Scientist: The surface our minibinder covers, on a bacterial CBS domain-containing protein, is largely hydrophobic, with some serines and charged side chains.

The target is: MSLMDDQLEEEQEIAKEQDAKGTSLSSDSFKFPINKIRKPSVIALDESTSLGDVVKLMQEKKIGSVVLTKSAELSGILTERDLLMKVLGLKDDWKSLKASDVMTVNPQTLREEDAIAYVLNNMHIGGYRHIPIVDEDEKPVGMVSIKDVVSWILDHFPQEITNLTGEPFRGKVSREGA

The 66-residue starting binder is: MKEEDEKDEKEEELRLFQLLYLIFKEYLEEEASSGGGDSDDEREELAALAVLLRVFEKMIKKLASQ

Co-folded model of the target and the binder:
Amino acid sequence: MSLMDDQLEEEQEIAKEQDAKGTSLSSDSFKFPINKIRKPSVIALDESTSLGDVVKLMQEKKIGSVVLTKSAELSGILTERDLLMKVLGLKDDWKSLKASDVMTVNPQTLREEDAIAYVLNNMHIGGYRHIPIVDEDEKPVGMVSIKDVVSWILDHFPQEITNLTGEPFRGKVSREGA
Amino acid sequence: MKEEDEKDEKEEELRLFQLLYLIFKEYLEEEASSGGGDSDDEREELAALAVLLRVFEKMIKKLASQ
């Protein structure tokens, strides 16, 4: 028995997986499940929560979106864009409105085991920048945004970017909070 | 046949990168038109999107020429 031999085999398998995934950007890259890019958590609030409380939470947590629930199941999503387009400058007494009054009702959702390509397709067809992730019981477990996909590509395929563009990307794209 | 399978895979990959190009181009245009800020973070995001569009465009050209 050799502990060193076991470690070497594991390291060799990890290196093979990284070589197959981390050096080439291809259609296979987008067949990976969403959990490769999904944020570890999402902020969920009951849909009857007041907009005043929703906005306060978004400001305190520095997040641009929340998911809304009814009986713990996903019922909607509310974003900073919804506030800008539906509330600010249009409604004087907005803090007492309920999230359900302005949220996007029954948004398209995905499961964390769905391929990343489904995220992109849903964003294209629906025009959404955020897709909630739910479990088997329709309970929210995460959220994925187009920024998350951008960050994932930049973080995991830097050599491919350099090879195709002739220069490295040195910046960092912030991932959007849930 | 293996040749037909490879052709189908190249066509699927071409369609995927065309879709990526469309999606990220629309996103770049929205970010550029709605972002009045001159922060370094916003400029880096726009630069990153532009780099990705170049990558997708070059991949599309490679796949279409095969």

Colleague: Binder helix 1 lies against target residues including Phe30, Leu120, His124 and Arg129, while helix 2 runs along Lys147, Val150, Ile153 and Leu154. Every structure and binding outcome here is a computer prediction, not a measurement.

Scientist: Each mutant is compared with the best design so far, the parent sequence. Binder Phe17, in helix 1, rests on target Leu25 and Ser26. Is leucine in place of Phe17 beneficial?

Colleague: No, it is predicted to be detrimental. No reliable pose emerges, perhaps because leucine covers less surface than the ring.

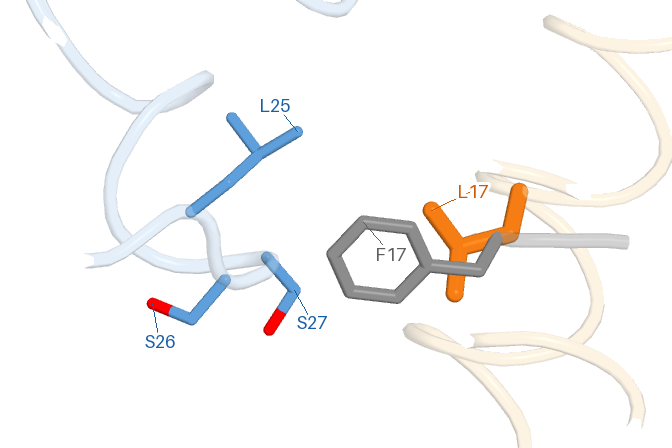
Leucine in place of Phe17 near target Leu25 and Ser26, with the old side chain gray, the new orange and target residues blue. Dashes in these pictures mark polar contacts in a single prediction; the text counts only contacts that most of the models share.

Scientist: In helix 2, binder Glu45 forms a salt bridge with target Lys147. Should leucine in place of Glu45 weaken binding?

Colleague: No, binding is predicted to improve, and this becomes the parent sequence. Leu45 only grazes target Lys147 and Val173, while binder Met59 gains contact with target Leu164. The bridge may not have repaid the cost of stripping water from its charges.

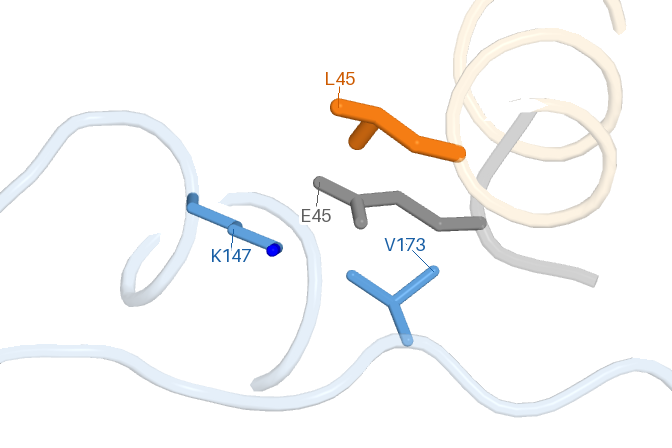
Leucine in place of Glu45, with target Lys147 and Val173.

Scientist: Suppose helix 1 has valine in place of Leu20, tryptophan in place of Tyr27 and aspartate in place of Glu31. Leu20 touches target Phe30 and Leu120, Tyr27 touches target Arg129 and Ile146, and Glu31 pairs with that arginine. Is this a poorer binder?

Colleague: Yes, a poorer one by prediction, with no dependable pose. The shorter side chains may lose reach, or tryptophan may crowd its neighbors; their effects cannot be separated.

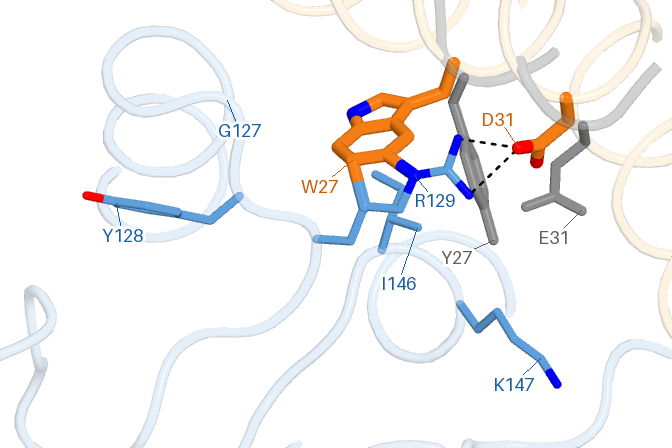
Tryptophan in place of Tyr27 and aspartate in place of Glu31, near target Arg129 and Ile146.

Scientist: Binder Leu16, in helix 1, lies against target Ser27 and Phe30. Does lysine in place of Leu16 help?

Colleague: No, it is expected to hurt. Lysine keeps Ser27 but loses Phe30, and binder Leu52 loses target Val150 and Leu154. The Phe30 ring probably prefers a compact, nonpolar partner.

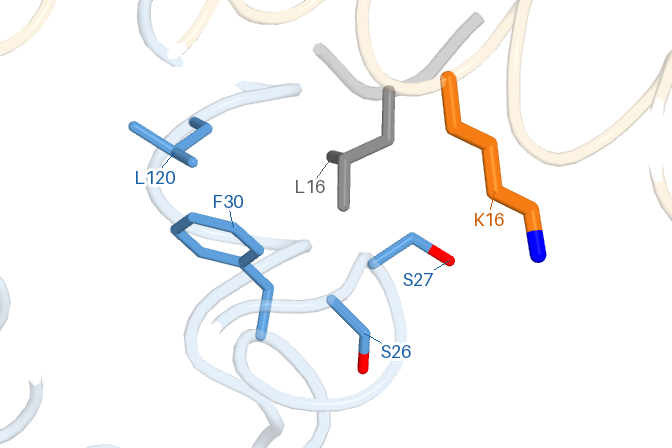
Lysine in place of Leu16, with target Ser27 and Phe30.

Scientist: Binder Glu9, in helix 1, has no lasting contact, while Val55, in helix 2, touches target Ile161 and Leu164. Should lysine in place of Glu9 with isoleucine in place of Val55 bind worse?

Colleague: No, it is predicted to bind better, and both mutations carry forward. The binder shifts, Ile55 meets target Phe157 and Glu160, and binder Glu12 hydrogen-bonds to target Ser27. Extra nonpolar bulk may help, but so may the altered charge.

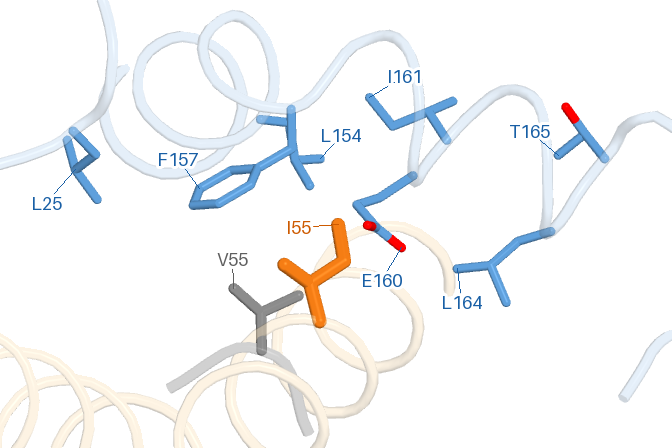
Isoleucine in place of Val55, with target Phe157, Glu160, Ile161 and Leu164.

Scientist: Suppose we have aspartate in place of Phe24, glycine in place of Leu52 and arginine in place of Lys58. Phe24, in helix 1, contacts target Leu120, Ile146, Val150 and Ile153. In helix 2, Leu52 contacts target Val150, Ile153 and Leu154, and Lys58 has no regular partner. Is the binder poorer?

Colleague: Yes, far poorer in the prediction, and it cannot be placed confidently. A charge and a missing side chain probably both suit this hydrophobic patch badly, though no mutation is isolated.

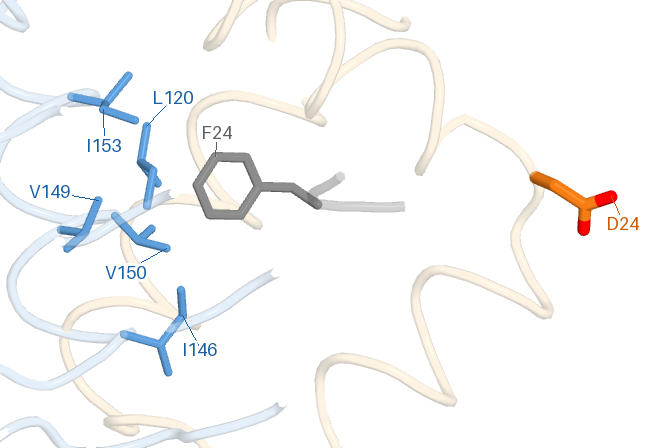
Aspartate in place of Phe24, overlaid on the parent's pose beside target Leu120, Ile146, Val150 and Ile153.

Scientist: Is lysine in place of Leu52 alone beneficial, given leucine's contacts on that patch?

Colleague: No, it is predicted to be highly detrimental, with no trustworthy pose. Burying a charge among nonpolar side chains is the likely cost.

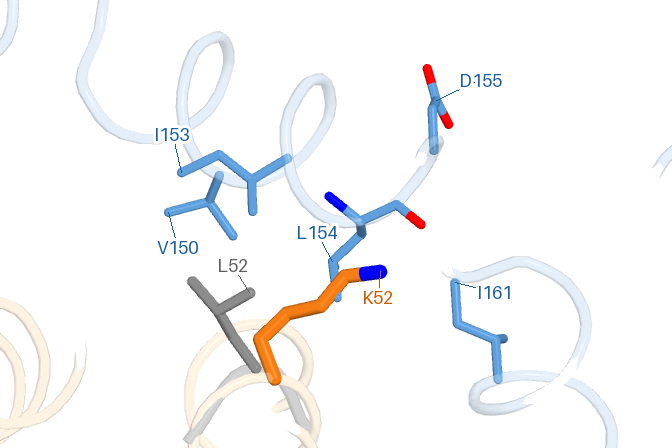
Lysine in place of Leu52, overlaid on the parent's pose beside target Val150, Ile153 and Leu154.

Scientist: Should isoleucine in place of Phe24, whose ring spans target Leu120, Ile146, Val150 and Ile153, weaken binding?

Colleague: Yes, computed binding is far worse. The pose moves and Ile24 holds no steady contact. Hydrophobicity alone seems insufficient without the ring's reach and shape.

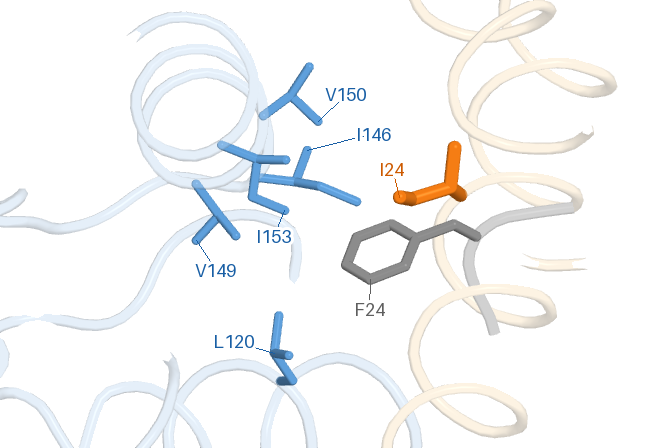
Isoleucine in place of Phe24, with target Leu120, Ile146, Val150 and Ile153.

Scientist: Suppose there is tyrosine in place of Glu31, which pairs with target Arg129, and alanine in place of Leu52, which covers the Val150 patch of the target. Is this mutant poorer?

Colleague: Yes, it is predicted to be far poorer. The binder shifts, and neither new residue keeps a stable contact. Alanine is probably too short, though the lost salt bridge may also matter.

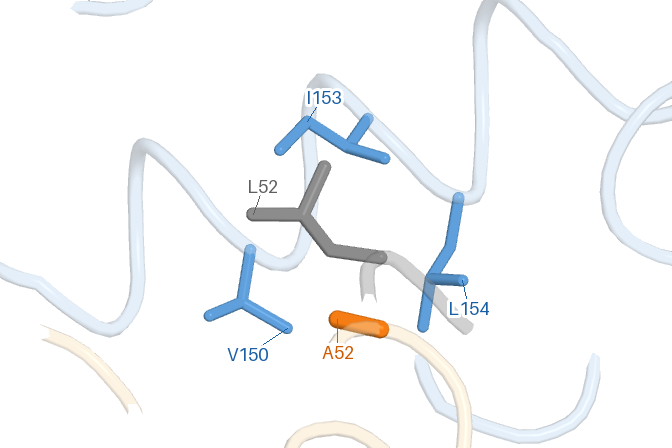
Alanine in place of Leu52, with target Val150, Ile153 and Leu154.

Scientist: In binder helix 2, Arg54 now lacks a steady partner and Phe56 touches target Ile153. Is methionine in place of Arg54 with tyrosine in place of Phe56 beneficial?

Colleague: No, the pair is modelled as very detrimental, leaving the pose uncertain. A hydroxyl may be unwelcome beside Ile153, but methionine could also be responsible.

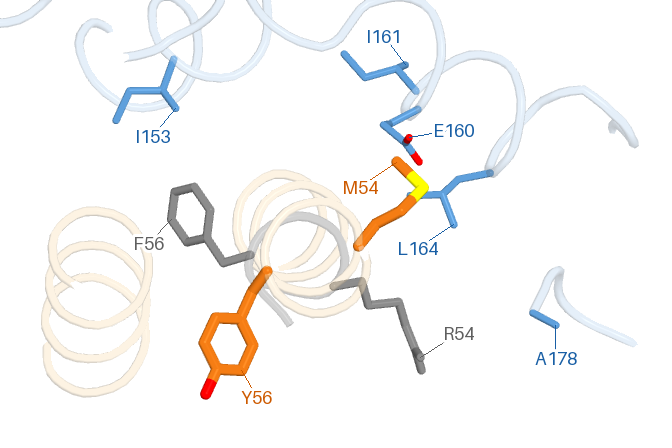
Methionine in place of Arg54 and tyrosine in place of Phe56, overlaid on the parent's pose near target Ile153 and Leu164.

Scientist: Take alanine in place of Ser34, leucine in place of Ala48 and valine in place of Phe56. Ser34, in helix 1, has no regular contact; in helix 2, Ala48 brushes target Val150 and Leu154, and Phe56 touches target Ile153. Should this bind worse?

Colleague: No, it is expected to bind better, and all three enter the parent sequence. Leu48 settles against target Lys147 and Leu154, Ala34 grazes target Arg81, and Val56 makes no lasting contact. Leucine plausibly fills spare room, but cannot be credited alone.

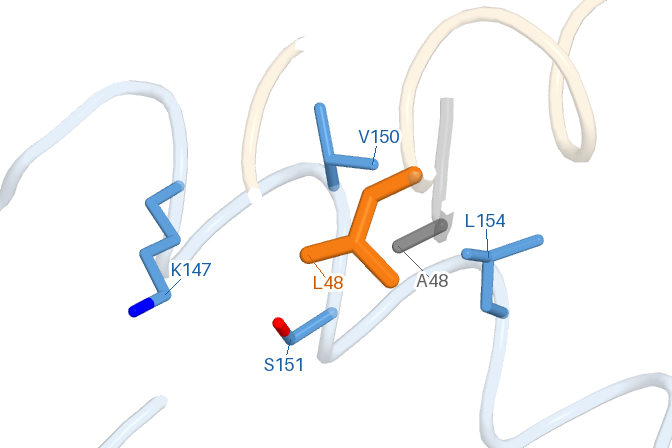
Leucine in place of Ala48, with target Lys147, Val150 and Leu154.

Scientist: Binder Ile23, in helix 1, leans on target His124. With leucine in place of Ile23, is the binder poorer?

Colleague: Yes, predicted binding is poorer. Leu23 touches target Met123 as well as His124, but binder Phe24 loses target Leu120. The different branching may disturb that neighbor's fit.

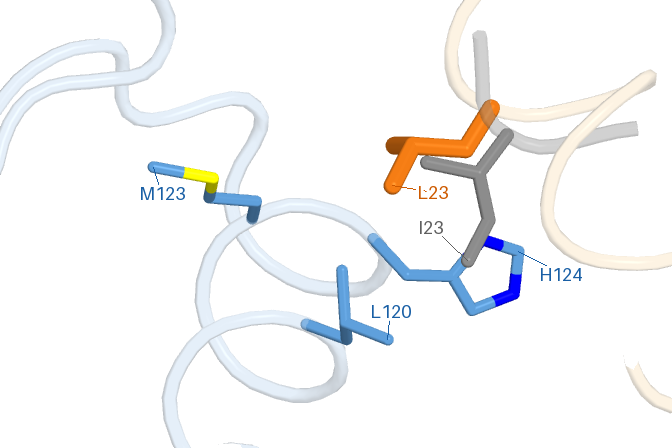
Leucine in place of Ile23, with target Leu120, Met123 and His124.

Scientist: Binder Leu16 now touches target Ser26 and Phe30. Does tyrosine in place of Leu16 help?

Colleague: No, it is predicted to hurt greatly. The pose shifts, tyrosine meets target Ser27 and Ala117, and binder Glu12 loses its hydrogen bond. The ring may be too bulky here.

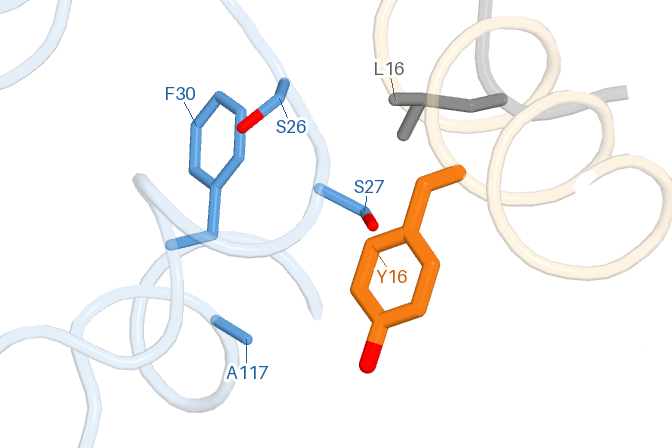
Tyrosine in place of Leu16, with target Ser27, Phe30 and Ala117.

Scientist: Should tyrosine in place of Leu16, at that same site, bind worse than the parent sequence when combined with asparagine in place of Glu42, a helix 2 residue without steady contact?

Colleague: Yes, far worse by prediction. Asn42 finds no partner. Tyr16 touches target Ser27 and Phe30, yet the Glu12 hydrogen bond disappears again, suggesting that reaching Phe30 is not enough.

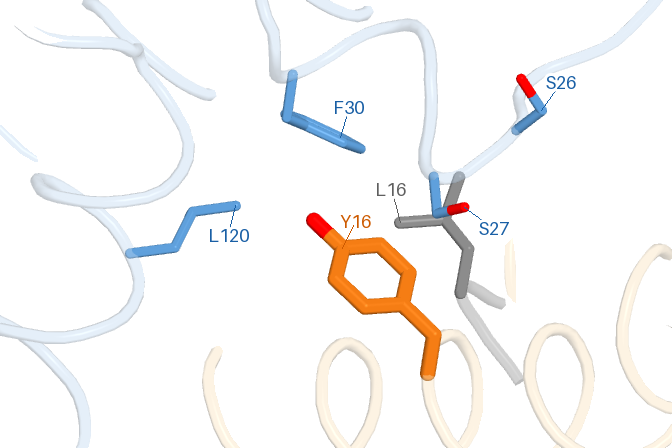
Tyrosine in place of Leu16, with target Ser27, Phe30 and Leu120.

Scientist: Suppose we have histidine in place of Leu20, alanine in place of Glu31 and glutamate in place of Asp41. Leu20 touches target Phe30, while Glu31 and helix 2's Asp41 pair with target Arg129 and Lys147, respectively. Is the binder poorer?

Colleague: Yes, it is computed to be far poorer. His20 touches target Phe30 and Leu120, but both salt bridges vanish. Their loss or histidine's polarity could explain it.

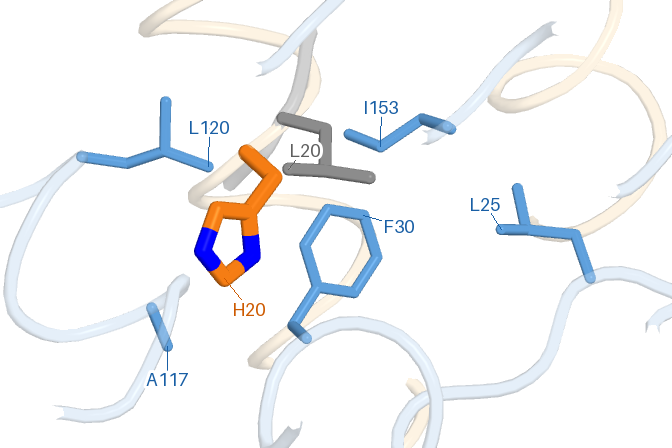
Histidine in place of Leu20, with target Phe30 and Leu120.

Scientist: Which design is best overall?

Colleague: The one carrying Lys9, Ala34, Leu45, Leu48, Ile55 and Val56. It is predicted to bind far better than the start, with a confidently modelled interface.

Its sequence is: MKEEDEKDKKEEELRLFQLLYLIFKEYLEEEASAGGGDSDDERELLALLAVLLRIVEKMIKKLASQ

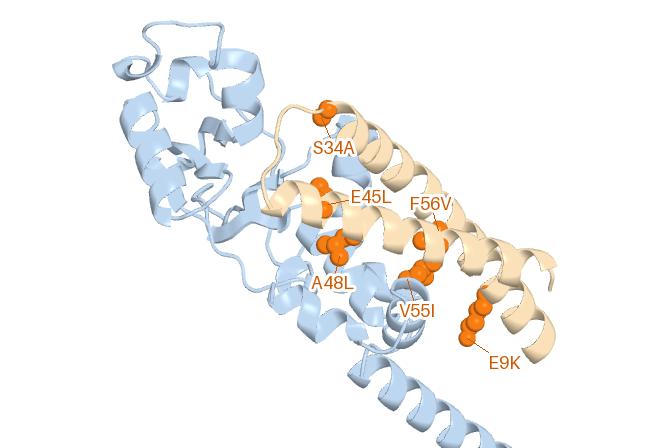
The final complex, with the target pale blue, the binder pale orange and side chains that differ from the start as orange spheres.

Scientist: What does this target want from a binder?

Colleague: The predictions favor closely fitted nonpolar side chains: on the binder, Phe24 and Leu52 over the target's Val150 and Ile153, leucines at 16 and 20 against target Phe30, phenylalanine at 17 and isoleucine at 23. Binder Leu45 is favored too, as are Leu48 and Ile55, although those two arrive alongside other mutations.

In the best model, binder Tyr27 hydrogen-bonds to the backbone of target Met123 and Tyr128, and binder Glu12 to target Ser27. Binder Glu30 and Glu31 pair with target Arg129, and binder Asp41 and Glu44 with target Lys147, though none of these is tested alone.

The predictions argue against lysine at binder positions 16 and 52, tyrosine at 16, and smaller side chains at 17, 24 and probably 52.